User: The target is Regulator of G protein signaling 21.

Target sequence: MPVKCCFHRSPTTETMAWSENMDTLLTNQAGLDAFRTFLKSEFSEENVEFWLACEDFKKTESAEKIASKARMIYSEFIEANAPKEINIDFSTRDLISKNIAEPTLKCFDEAQKLIYSLMAKDSFPRFLKSEIYKKLVNSKEIGNHKKWLPFL

Starting minibinder: GEEEKLLKRIERALKKLILILARLQKAENEEEFELYKQEAEAQYDQFYRMAKKSKAYRDKALRLLVIFYEDLAEYVIKRQRRKVKKLEAQ

Here is the predicted structure of the unmutated complex.
């Protein structure tokens, strides 16, 4: 039985390959900056900003700060009409709203997975075809040495 | 002020919606179509919630509602026609 997610049916070989490439990009500062710039051109940079905020949130060590940081993420990205409101389904948004009074480090995990999957299926393939990405690759003079990109 | 900040958010939301609708129009398969349709519906909701609060966009928001659903219906119908044509060619 394939594993099911609430926003996509199951990872496919193609989807998993795109996800692996995106992970590498997101851990490289130049790649991340290029991807953020591309998302700005499509009016969707909140997606990567939310993903990054969730990664930072999961590093929180203080129980006191968990609550305050979770509410900051909620008010910035989740709440209806938030300044950087992400587009997630009602059920995911509703669950977060019910849990935000006593948040845990896992309270955004489902939304984070949905946004990651959305970027991997949608924005990231377009980014790889963009002039922004082509300039990134060429400016590092990688050429035939693209397998070195993750380490730069 | 506050109205100027709201207008900038509305304009950004509308630009994003138009971009998603262009992708929906050009969708090549059912997976892409469903993805972009869901994105368009979510983005329209975001836009509308802000637009109805704005003096500048209030009248435009209602007209855009009609246009939005006309575009969705058109793209659904075109998608169904392509599916029928493929089945008839088999």
């Amino acid at each position: 039985m394939p594993v099911k997610c609430c926003f996509h049916r199951s990872p496919t070989t193609e989807t998993m390959a795109w996800s692996e490439n995106m992970d590498t990009l997101l851990t490289n500062q130049a790649g991340l900056d290029a991807f953020r710039t591309f998302l700005k051109s499509e009016f969707s940079e909140e997606n990567v900003e939310f993903w990054l905020a969730c990664e930072d949130f999961k590093k929180t060590e203080s129980a006191e700060k968990i609550a305050s940081k979770a509410r900051m993420i909620y008010s910035e990205f989740i709440e209806a009409n938030a300044p950087k409101e992400i587009n997630i389904d009602f059920s995911t948004r509703d669950l977060i709203s019910k849990n935000i009074a006593e948040p845990t480090l896992k309270c955004f995990d489902e939304a984070q997975k949905l946004i990651y999957s959305l970027m991997a299926k949608d924005s990231f393939p377009r980014f790889l075809k963009s002039e922004i990405y082509k300039k990134l690759v060429n400016s590092k003079e990688i050429g035939n040495h693209k397998k070195w990109l993750p380490f730069l | 002020g506050e109205e100027e900040k709201l207008l900038k958010r509305i304009e950004r939301a509308l630009k994003k919606l138009i971009l998603i609708l262009a992708r929906l129009q050009k969708a090549e398969n059912e997976e892409e179509f469903e993805l972009y349709k869901q994105e368009a519906e979510a983005q329209y909701d975001q836009f509308y919630r802000m637009a109805k609060k704005s003096k500048a966009y209030r009248d435009k928001a209602l007209r855009l509602l009609v246009i939005f659903y006309e575009d969705l219906a058109e793209y659904v119908i075109k998608r169904q026609r392509r599916k029928v044509k493929k089945l008839e060619a088999q």

However plausible, the structures and binding effects discussed here are computed, not measured.

The first step makes binder edits E31R and L35I in helix 2. The start has no reliable pose, so its contacts are unknown. Is this a favourable change?

Model: No, it is predicted to be unfavourable. The variant has no reliable pose either, so contacts cannot say why. The start remains the parent, the design we build on.

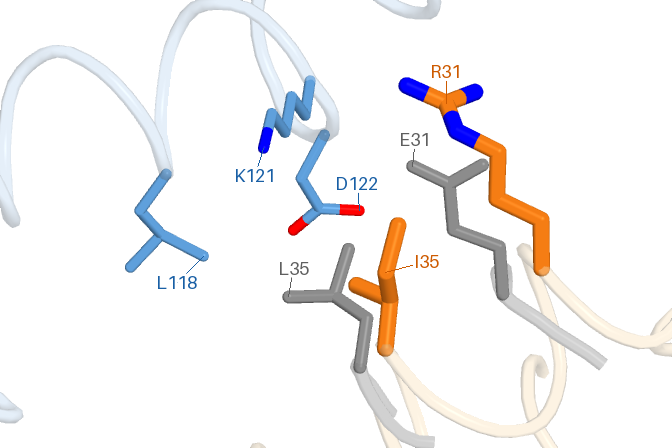
E31R and L35I, with old side chains gray, new ones orange, and target L118, K121 and D122 blue. In every panel, a dashed line is a polar contact in that particular model; the text follows the consensus of the predictions, so the two can differ.

User: Is K16I in helix 1, with L35M, bad news for binding?

Model: Yes, the prediction is bad news. No clear binding mode emerges to explain it, and both edits are dropped.

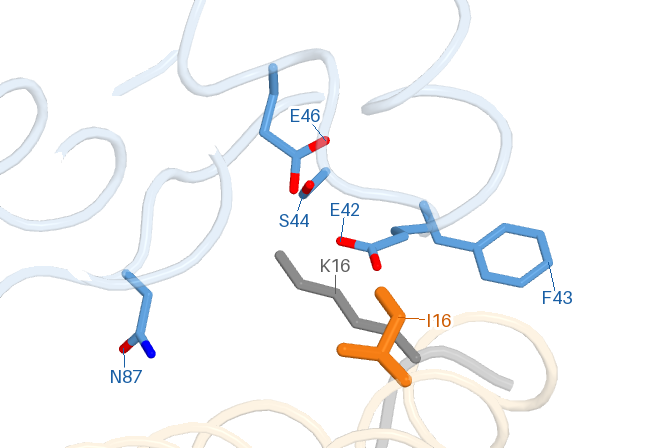
K16I with target E42, F43, S44, E46 and N87.

User: Do E31A and E39D, in helix 2, make the binder stickier?

Model: No, it is modelled as less sticky. Removing one acid and shortening another leaves its placement unresolved, and the parent stays.

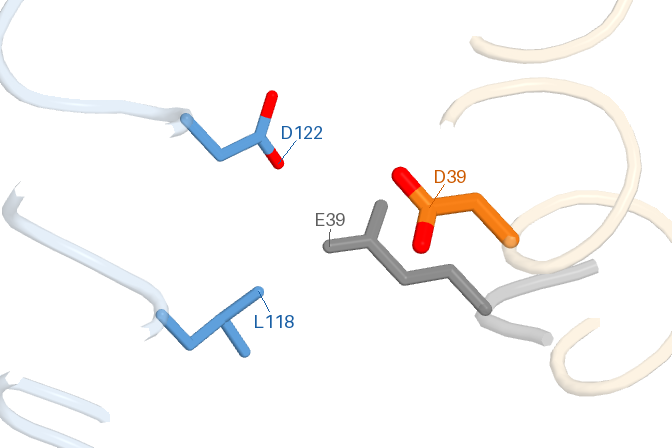
E39D with target L118 and D122.

User: Do E39R and Q43L, also in helix 2, weaken binding?

Model: Yes, weaker binding is expected. With the pose still uncertain, the cause is unknown. Neither edit is kept.

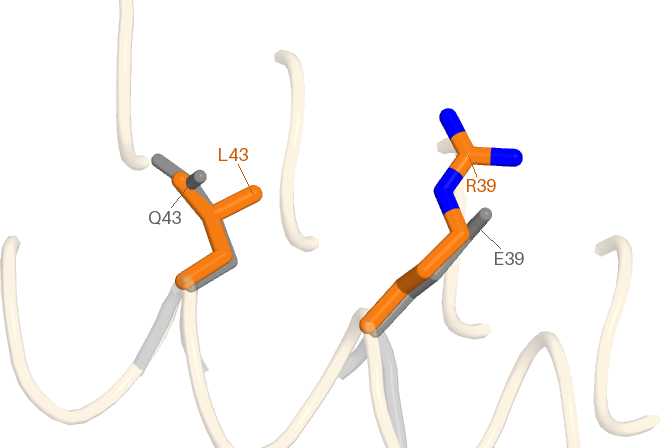
E39R and Q43L, with the old binder laid onto the new pose.

User: Is reversing a charge with K16E favourable?

Model: No, it is computed to be unfavourable and is discarded. Again there are no dependable contacts to interpret.

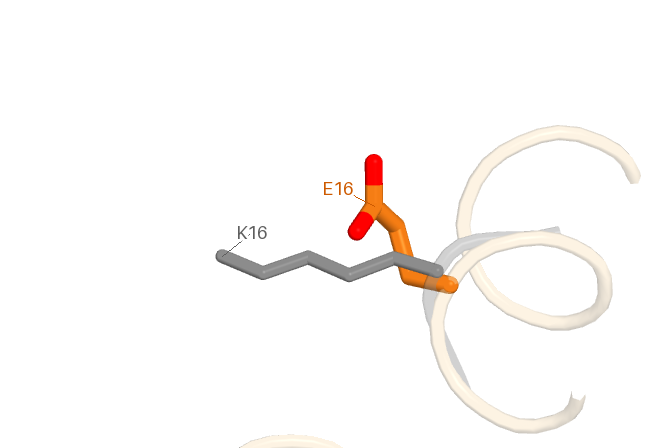
K16E, with the old binder laid onto the new pose.

User: R12L replaces a helix 1 arginine with no known partner. Is that bad news?

Model: No, it is very good news for predicted binding. The binder now adopts a well-defined pose, with L12 against target F43. That aromatic ring probably prefers a hydrophobic neighbour to a charged one. This becomes the parent.

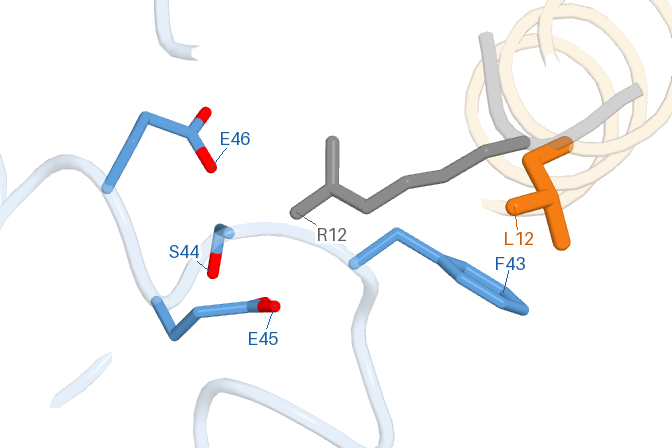
R12L with target F43, S44, E45 and E46.

User: Next come R23Y and E39D. Binder R23, in helix 1, forms a salt bridge with target E42 and rests against the like-charged R126. Binder E39 sits near another acid, target D122. Is the variant stickier?

Model: No, it is predicted to be far less sticky, and the pose becomes uncertain. Losing the salt bridge may be responsible, though the edits cannot be separated. The parent stands.

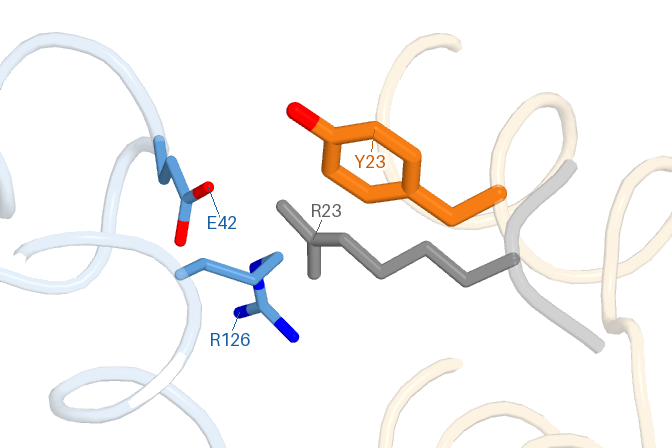
R23Y laid onto the earlier pose, with target E42 and R126.

User: A42L enlarges a helix 2 alanine that touches target N87. Does it make a weaker binder?

Model: No, a stronger one is predicted. L42 reaches both N87 and I88 in a target loop, and binder Y36 gains a hydrogen bond to target D122. Leucine probably fills space that alanine leaves empty. A42L joins the parent.

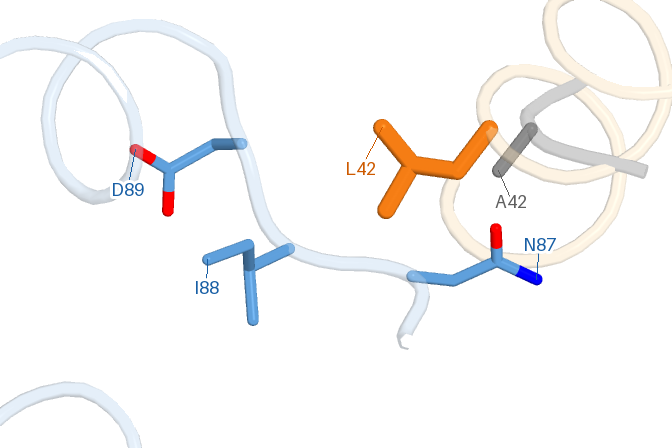
A42L with target N87, I88 and D89.

User: Are I18Q and Q43T favourable? Binder I18, in helix 1, has no lasting target contact, while Q43 hydrogen-bonds to target N87.

Model: They are about neutral in the prediction. T43 keeps that bond and Q18 finds no partner. Binder E39 gains a hydrogen bond to target N87, while binder Y36 loses its bonds to target D122 and R126. These shifts may cancel, and the parent is unchanged.

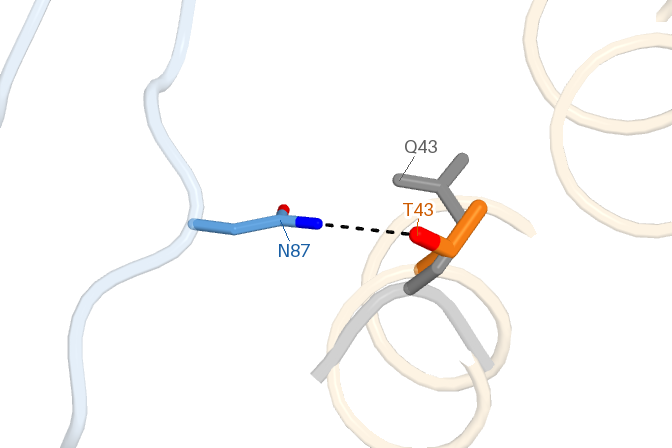
Q43T with target N87.

User: Binder K15, in helix 1, lies against target F43, and L42 against target N87 and I88. Are K15L and L42A bad news?

Model: Yes, very bad news for modelled binding. L15 still meets F43, but A42 no longer reaches I88. Binder Y36 and Q43 lose their hydrogen bonds, although L35 and R49 now touch target K121 and A80, respectively. Undoing the helpful leucine probably contributes, while the share of K15L is unknown. Both are dropped.

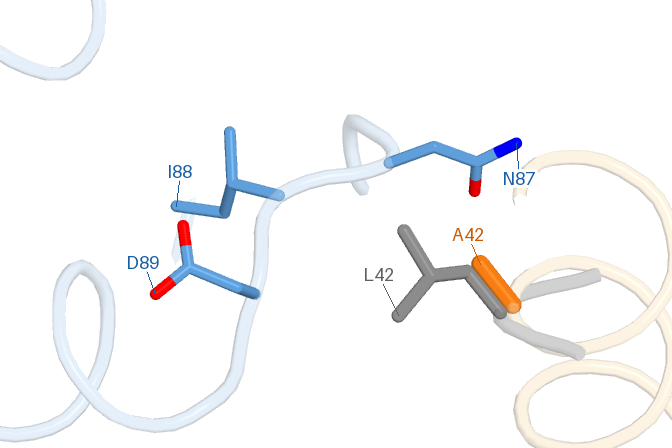
L42A with target N87, I88 and D89.

User: Do L19Y and E39D make it stickier? Binder L19, in helix 1, nestles against target E42 and F43, and E39 touches target L118 near D122.

Model: No, it is computed to be much less sticky. Y19 keeps its neighbours and hydrogen-bonds to E42, while D39 trades L118 for a hydrogen bond to target N87. Binder R23 gains a salt bridge with target D122, and binder L35 meets L118. These gains don't explain the result. Tyrosine may be too bulky or aspartate too short, and neither is kept.

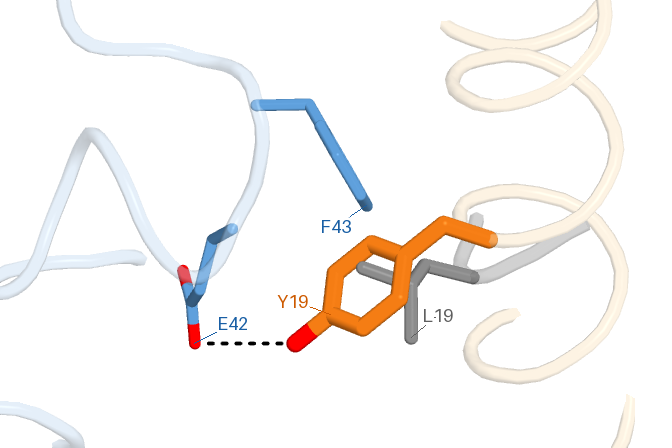
L19Y with target E42 and F43.

User: E39Q changes that same glutamate by target L118 and D122, and L65R changes a helix 4 residue with no steady partner. Is binding weaker?

Model: No, it is expected to be stronger. Q39 still touches L118, and R65 stays off the interface. Glutamine plausibly relieves repulsion from D122 while preserving reach, but its effect is not isolated. Both edits enter the parent.

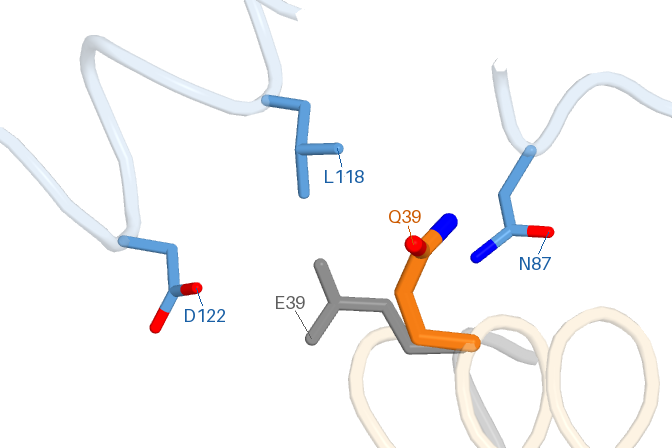
E39Q with target N87, L118 and D122.

User: Are L24M in helix 1 and I67L in helix 4 favourable? Neither old residue consistently touches the target.

Model: No, they are predicted to be strongly unfavourable, and the binder can no longer be placed reliably. Contacts offer no explanation, though packing between its own helices might be disturbed. The parent stays.

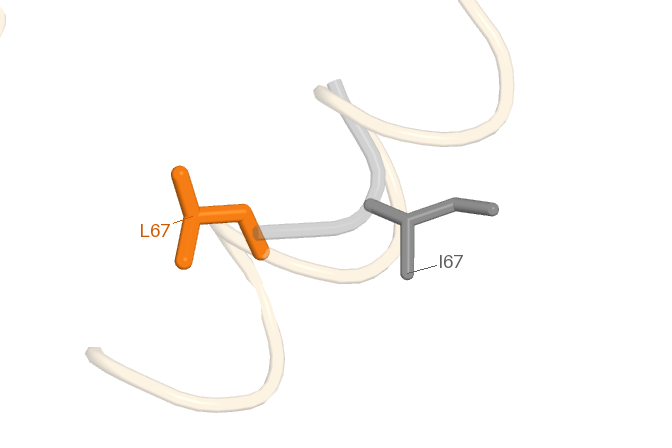
I67L, with the variant laid onto the earlier pose.

User: Are L12K and Q43T bad news? Binder L12 leans on target F43, and Q43 hydrogen-bonds to target N87.

Model: Yes, the prediction is very bad news. K12 still touches F43 and forms salt bridges with target E45 and E46. T43 keeps its bond to N87, joined by binder Q39. Binder L35 meets target D122, while binder K16 leaves target S44. Since Q43T appears earlier in a neutral pair, lysine is the likelier culprit. Both are rejected.

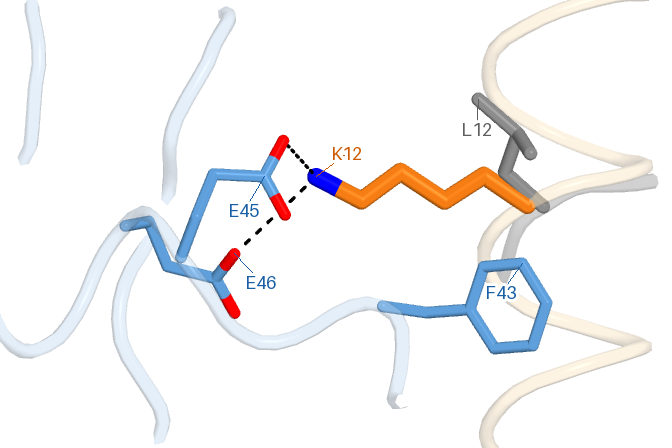
L12K with target F43, E45 and E46.

User: Does L12K alone, replacing that leucine on target F43, make the parent stickier?

Model: No, it is modelled as far less sticky, so lysine alone does harm and is dropped. K12 touches F43 and pairs with target E45, but the salt bridge probably cannot repay the cost of partly burying a charge beside the ring. That also fits the poor showing of the original arginine.

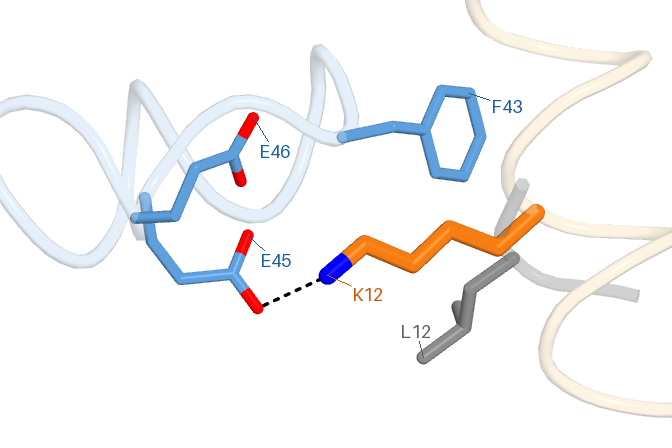
L12K alone, with target F43, E45 and E46.

User: Which design is best overall?

Model: The one carrying R12L, E39Q, A42L and L65R, which has a confidently modelled interface and is predicted to bind far better than the start.

Its sequence: GEEEKLLKRIELALKKLILILARLQKAENEEEFELYKQQAELQYDQFYRMAKKSKAYRDKALRLRVIFYEDLAEYVIKRQRRKVKKLEAQ

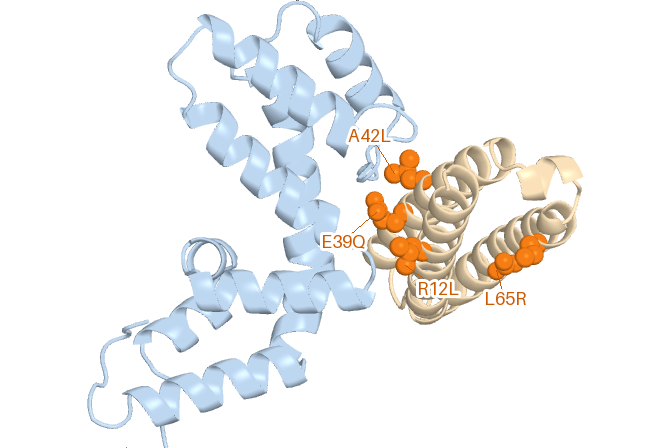
The final complex, with the target pale blue, the binder pale orange and side chains that differ from the start as orange spheres.

User: What does this target want from a binder?

Model: The predictions most clearly favour leucine at binder position 12, against target F43, and at position 42, against target N87 and I88. Less certainly, they favour neutral glutamine at position 39, by target L118 and D122.

Other contacts are modelled without being tested singly in this pose. On binder helix 1, K15, K16 and L19 surround target F43, K16 and R23 pair with target E46 and E42, and R9 hydrogen-bonds to the target backbone at N81 and A82. On helix 2, Y36 hydrogen-bonds to target D122, Q43 and Q46 bond to target N87, and R49 pairs with target E85.

The predictions argue against a positive charge at binder position 12, even when it adds salt bridges, and against alanine at 42. K15L, L19Y, R23Y, E39D, L24M and I67L warrant caution, though each loses only in combination.